Designing a minibinder against a Sel1 repeat protein

The target is a Sel1 repeat family protein from Mortierellaceae.

Target sequence: MEWYLKAASQGCAAAQINIGVLYEQGHGVPQDYAQAADWYFRAARHGLVDAQHNIGVFFELGQGLPQDYSKAMEWYQKAAEKGHLGSRERLVALKEQGHGVRKDTKKQGILRRFFN

Starting binder sequence: SLIAKEITKLVKNLFDEVASYMLSNDSEEELISYLEAKSKELEEAKKSYLAGAKSEEEKEEIERVFFFMTIKQVSKVSKKLAKAEEEKEKKENN

Predicted structure:
Amino acid sequence: MEWYLKAASQGCAAAQINIGVLYEQGHGVPQDYAQAADWYFRAARHGLVDAQHNIGVFFELGQGLPQDYSKAMEWYQKAAEKGHLGSRERLVALKEQGHGVRKDTKKQGILRRFFN
Amino acid sequence: SLIAKEITKLVKNLFDEVASYMLSNDSEEELISYLEAKSKELEEAKKSYLAGAKSEEEKEEIERVFFFMTIKQVSKVSKKLAKAEEEKEKKENN
């Protein structure tokens, strides 16, 4: 834990996702999906594809984040565009289950533009 | 913690204002201008709390609370916008 925290404070995305995994699994720390999500978001800001996929999973399952299939698919799309095969597979599966592209009203689209 | 409670209240109040404004204004140009200003207001508030942080742990708490409260409040406002649009459609169908 301490070595990951030091590397993560220096902006290392790989360390950030590893901290997220420790919180998700409760390894060395009490399990905390909200903490895991926060660390995955930090790693995703640096473009780490696996973190983008993990955020998609958290939205899909409602782990530490409110369940939201549309947001899950948005994050899976980001990872899939960078070649993440698992995200592509989840996108296909969700579409087959009848979940589609977010059907935002005009105002909802504007809101997301500034606070996504 | 006390800081977490303060940030929670600040973010909730900001998005309550956003919801009220967006529910009462249909102009896309005005909504874009308003939300841009509110996004900047939220970012400046976060910077202010981070500047006053006394430890790395406190900085992490500040980041976490702003992050999760923003997600929660955006979801709440989004649901209000959807509900308002549904009710408007029902009235137009009567």

Every structure and effect described here is a prediction, and none comes from a measurement.

Q: What happens with L to V at position 35 and E to D at position 60 of the binder?

A: Predicted affinity rises. In helix 2, V35 keeps leucine's contacts with target I110 and F114 and adds F115. In helix 3, E60 only grazes target R42, whereas D60 forms a salt bridge with target R45. Either mutation could be responsible. This mutant becomes the parent sequence, which is replaced only when a mutant ranks better.

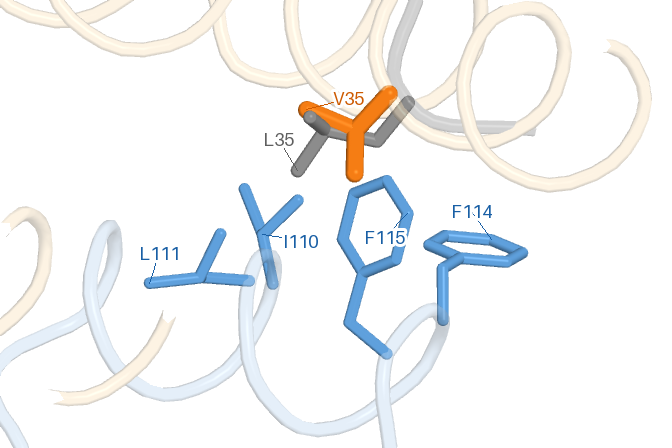
L to V at position 35 near target I110, F114 and F115, with the old side chain gray, the new one orange and the target blue. Dashes in these pictures mark polar contacts in a single prediction; the text counts only contacts that most of the models share.

Q: What about E to M at position 36 with S to D at position 78?

A: The pair ranks worse. M36 still touches target F114, and D78 keeps the hydrogen bonds to target Q108 while forming a salt bridge with R112. Elsewhere, binder F68 loses target F41, which may outweigh the new charge pair.

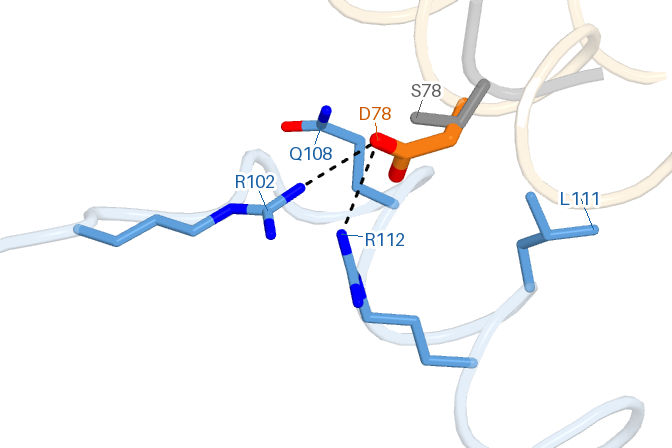
S to D at position 78, with target Q108, L111 and R112.

Q: How does S to I at position 39 fare?

A: It is expected to reduce affinity. Both side chains touch target F114 and F115, but only serine hydrogen-bonds to the F114 backbone. Binder L42 also loses target F115, so a small polar residue seems to fit better here.

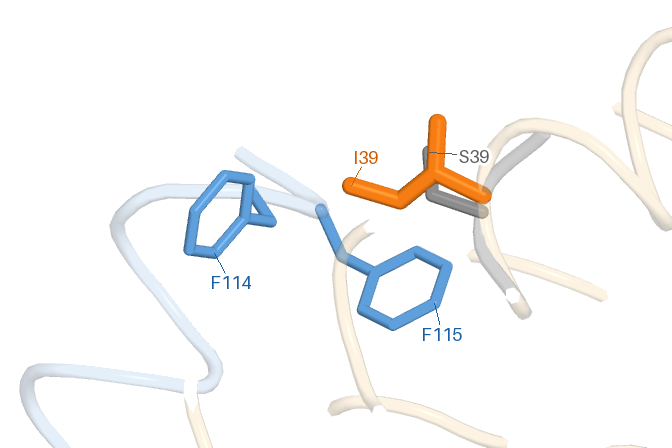
S to I at position 39, beside target F114 and F115.

Q: What does L to T at position 31 do?

A: Predicted affinity falls sharply. L31 lies against target K107 and I110, and the shorter, more polar threonine probably cannot fill that space. The mutant cannot be placed reliably on the target, so its contacts are unknown.

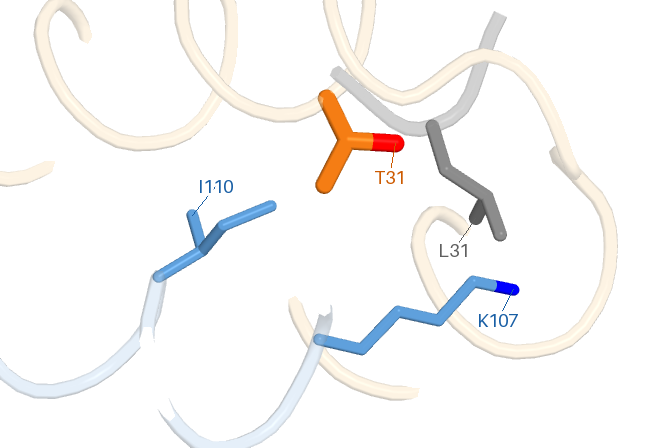
L to T at position 31, with target K107 and I110.

Q: And S to A at position 78?

A: Predicted affinity holds about steady. Alanine gives up the side-chain hydrogen bond to target Q108 but keeps the backbone one, suggesting that the hydroxyl adds little. The parent sequence retains serine.

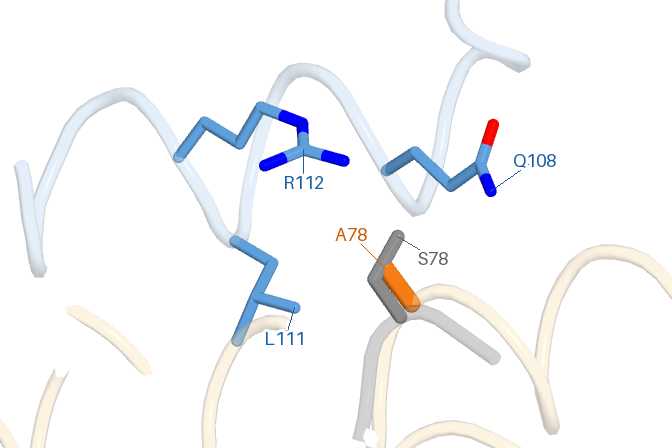
S to A at position 78, near target Q108, L111 and R112.

Q: What follows from D to S at position 26 plus L to M at position 31?

A: Together they are predicted to destabilize the complex. Serine lacks the charge that pairs D26 with target K107, and flexible methionine may fit target K107 and I110 less snugly than leucine. The modelled placement is too uncertain to confirm either idea.

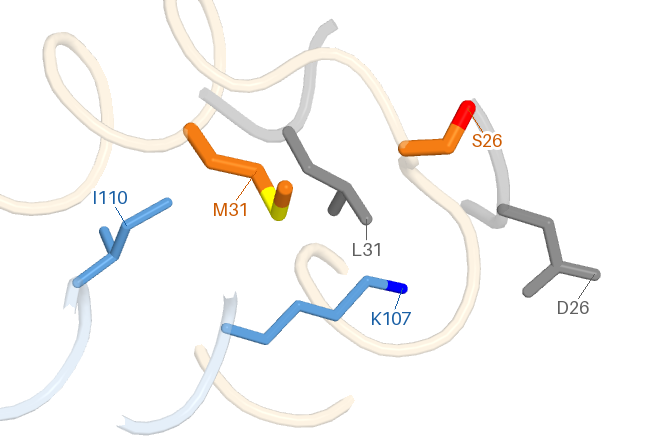
D to S at position 26 and L to M at position 31, with target K107 and I110.

Q: How about F to M at position 67 with V to P at position 77?

A: This mutant ranks far worse and has no dependable binding geometry. In the parent sequence, F67 meets target F41 and W75, while V77 touches target L111. Losing the aromatic ring could hurt, as could a proline interrupting the backbone hydrogen bonds of helix 3.

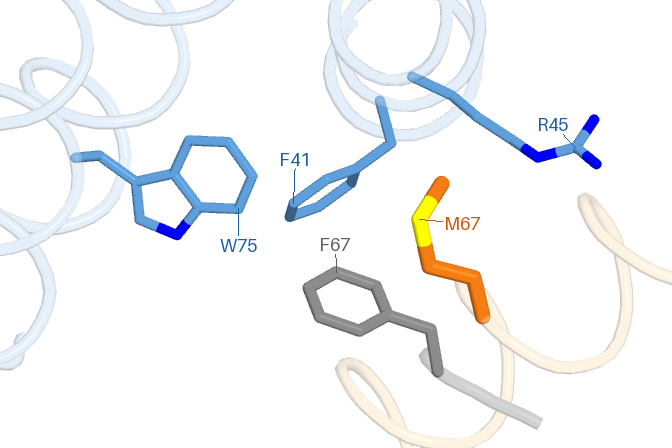
F to M at position 67, with target F41, R45 and W75.

Q: What comes of V to A at position 77?

A: The ranking is essentially unchanged. Alanine hardly reaches target L111, so valine's contact appears dispensable. The previous drop therefore more likely reflects proline's backbone effect, the loss of binder F67, or both.

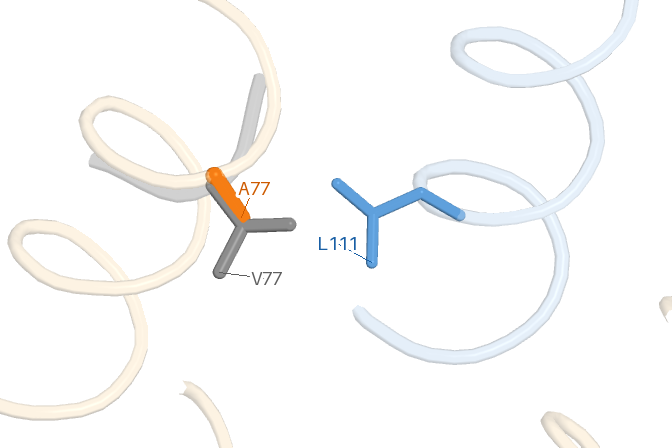
V to A at position 77, beside target L111.

Q: What is the effect of E to D at position 28?

A: Predicted affinity falls, although the salt bridge with target K106 survives. Binder L14, F15 and V18 gain target F114, but binder I32 loses it, and binder F15 and V35 lose target F115. The shorter acid may keep its partner at the cost of shifting the hydrophobic packing.

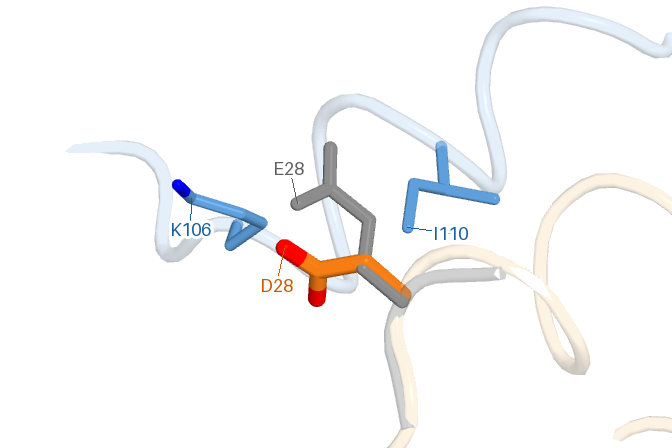
E to D at position 28, with target K106 and I110.

Q: Does L to E at position 23 change anything?

A: The mutant ranks about level with the parent sequence. Both residues only brush target K107, and the added negative charge forms no salt bridge with it.

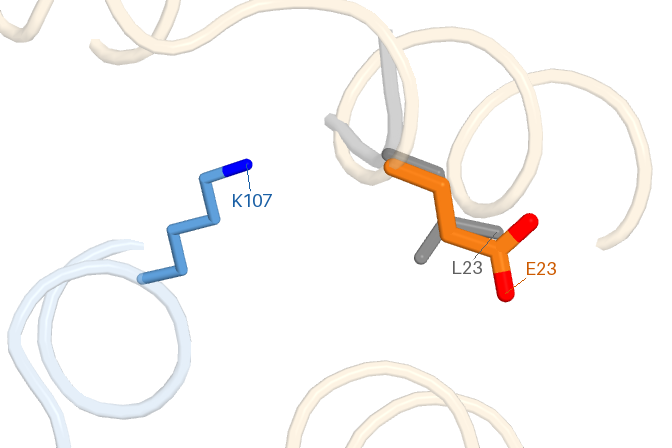
L to E at position 23, near target K107.

Q: How does K to F at position 72 fare?

A: It is predicted to stabilize the complex. Lysine has no consistent partner, while phenylalanine rests on L65 and P66 in a target loop. Covering this nonpolar surface probably outweighs the lost contact between binder E63 and target R45. F72 joins the parent sequence.

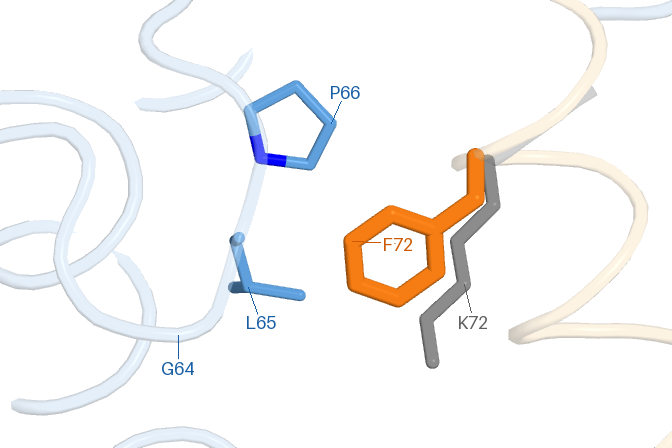
K to F at position 72, with target G64, L65 and P66.

Q: What about F to L at position 68?

A: Predicted affinity falls steeply. F68 spans target A37, D38, F41 and L65, linking a helix and a loop, whereas leucine just skims L65. The ring's size and flat shape appear to matter beyond hydrophobicity alone.

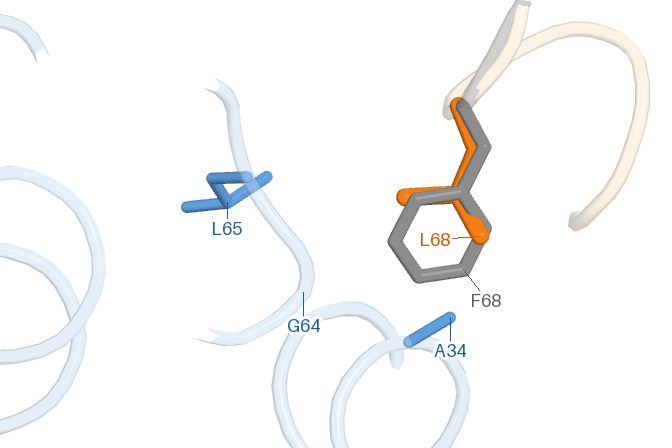
F to L at position 68, with target A34, G64 and L65.

Q: What does R to Q at position 64 do?

A: It ranks worse. Arginine forms a salt bridge with target D38, despite lying near the target's positive R42. Glutamine removes that repulsion and hydrogen-bonds to the side chain and backbone of D38, but the charge pair seems to be worth more.

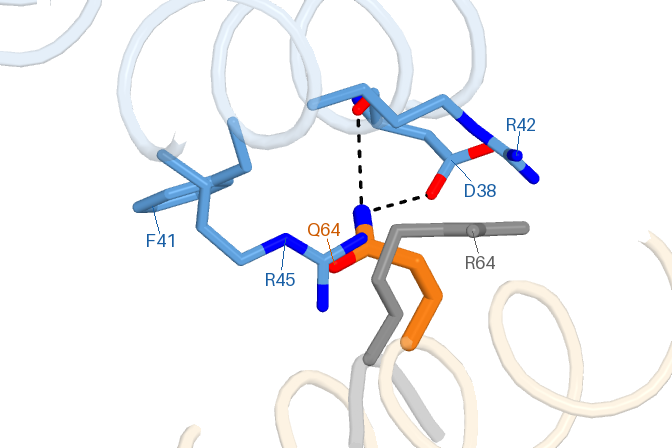
R to Q at position 64, with target D38, F41 and R42.

Q: And I to T at position 71?

A: This is expected to enhance affinity. Both residues touch target F59 and P66, so the local contacts do not explain the gain. Elsewhere, binder L14, E63 and R64 pick up target F115, R45 and F41 respectively, perhaps because the smaller residue lets the partners settle together. T71 is carried forward.

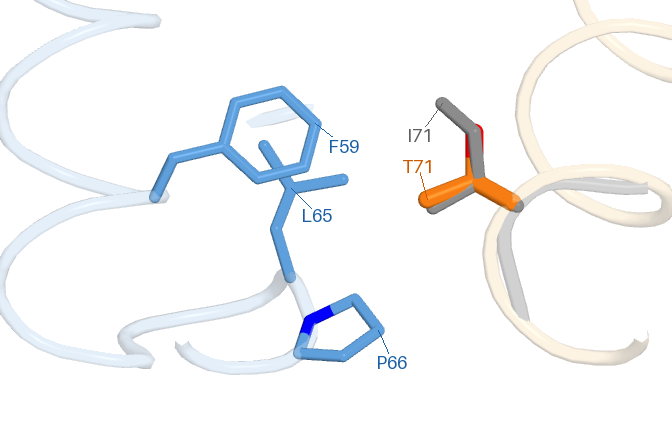
I to T at position 71, with target F59, L65 and P66.

Q: What happens with V to Q at position 74?

A: The mutation is predicted to destabilize the complex. Glutamine keeps valine's contacts with target L111 and F115 and adds hydrogen bonds to target K71 and the F115 backbone. However, binder E28 loses its salt bridge to target K106, and binder S78 its hydrogen bond to target R112. A polar amide may also be costly among these oily neighbours.

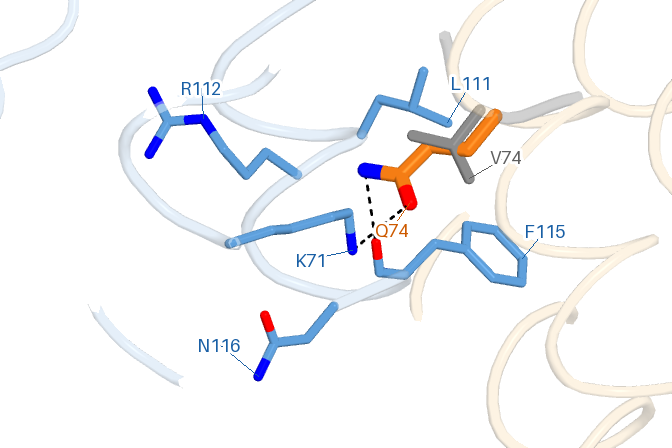
V to Q at position 74, with target K71, L111 and F115.

Q: How do E to Q at position 28 and F to Y at position 68 fare together?

A: They rank far worse. Q28 cannot keep the salt bridge to target K106. Y68 hydrogen-bonds to the backbone of target G64 and still touches L65, but leaves A37, D38 and F41. Binder F67 also loses target F59 and W75. Disturbed aromatic packing is a plausible cause, though it cannot be separated from the lost charge.

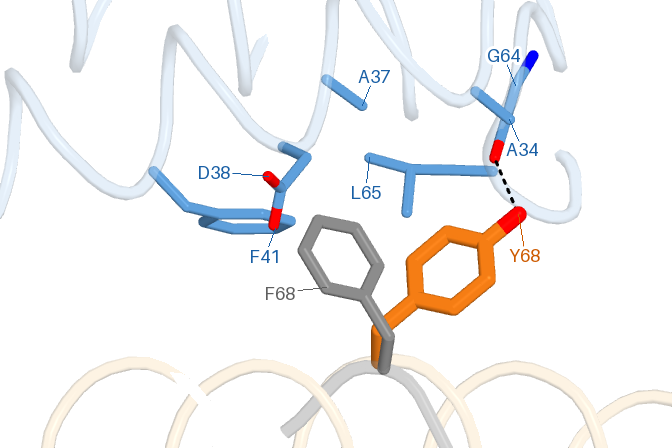
F to Y at position 68, with target A37, D38, F41, G64 and L65.

Q: What comes of I to E at position 32?

A: Predicted affinity stays much the same. Glutamate remains against target I110 and trades isoleucine's contact with F114 for a salt bridge with target R113, apparently an even exchange. The parent sequence keeps I32.

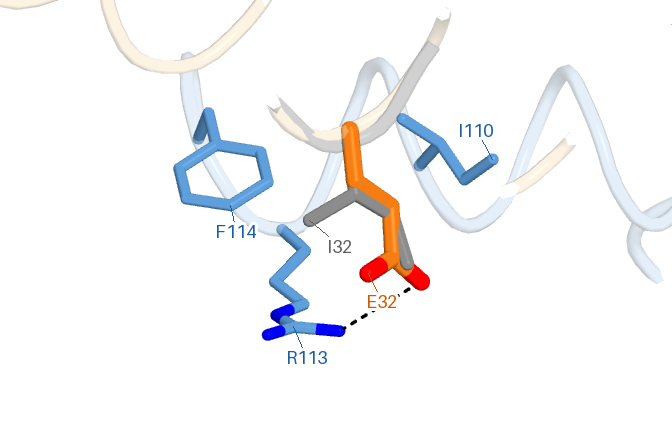
I to E at position 32, with target I110, R113 and F114.

Q: What is the effect of F to R at position 72?

A: It is expected to reduce affinity. Arginine still touches target P66 and hydrogen-bonds to the G64 backbone, but gives up L65. Like lysine, it seems less suited than phenylalanine to this nonpolar patch.

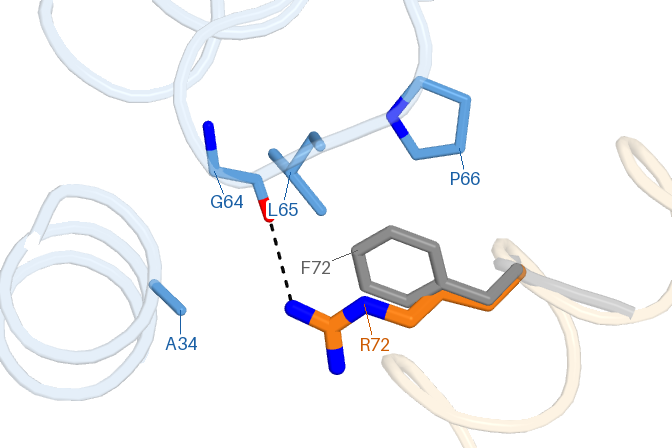
F to R at position 72, with target G64, L65 and P66.

The best design overall ranks far better than the start and has a confidently predicted interface. It carries L to V at position 35, E to D at position 60, I to T at position 71 and K to F at position 72.

Final binder sequence: SLIAKEITKLVKNLFDEVASYMLSNDSEEELISYVEAKSKELEEAKKSYLAGAKSEEEKDEIERVFFFMTTFQVSKVSKKLAKAEEEKEKKENN

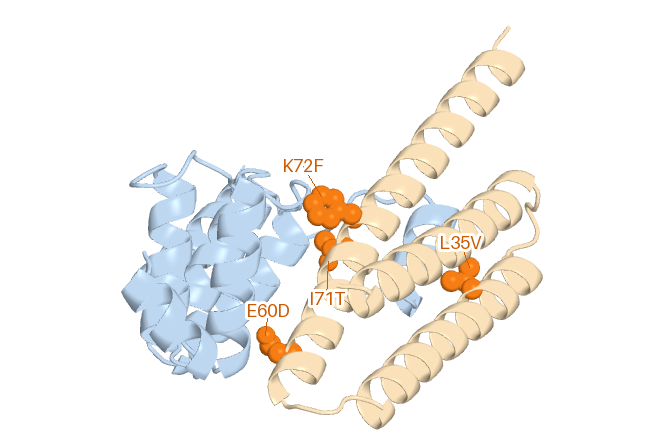
The final complex, with the target pale blue, the binder pale orange and the side chains that differ from the start as orange spheres.

The predictions favor a binder that covers two hydrophobic patches. On the one formed by target F41, F59, L65, P66 and W75, they prefer phenylalanine at binder positions 68 and 72, probably also at 67, and threonine over isoleucine at 71. On the other, around target I110, L111, F114 and F115, they favor leucine at binder position 31, valine at 74 and a small hydrogen-bonding serine at 39.

Salt bridges flank these patches, with binder R64 preferred opposite target D38 and the longer acid, E28, opposite target K106. Binder V35 and D60 are favored as a pair, though their separate contributions are unknown. Positions 23 and 32 each tolerate glutamate, and 77 and 78 each tolerate alanine.

The predictions argue against shrinking F68, putting polar residues at 31 or 74 or a positive charge at 72, and probably against tyrosine at 68 or proline within helix 3. In these models, a new hydrogen bond or salt bridge seldom pays when it displaces existing packing or charge pairs.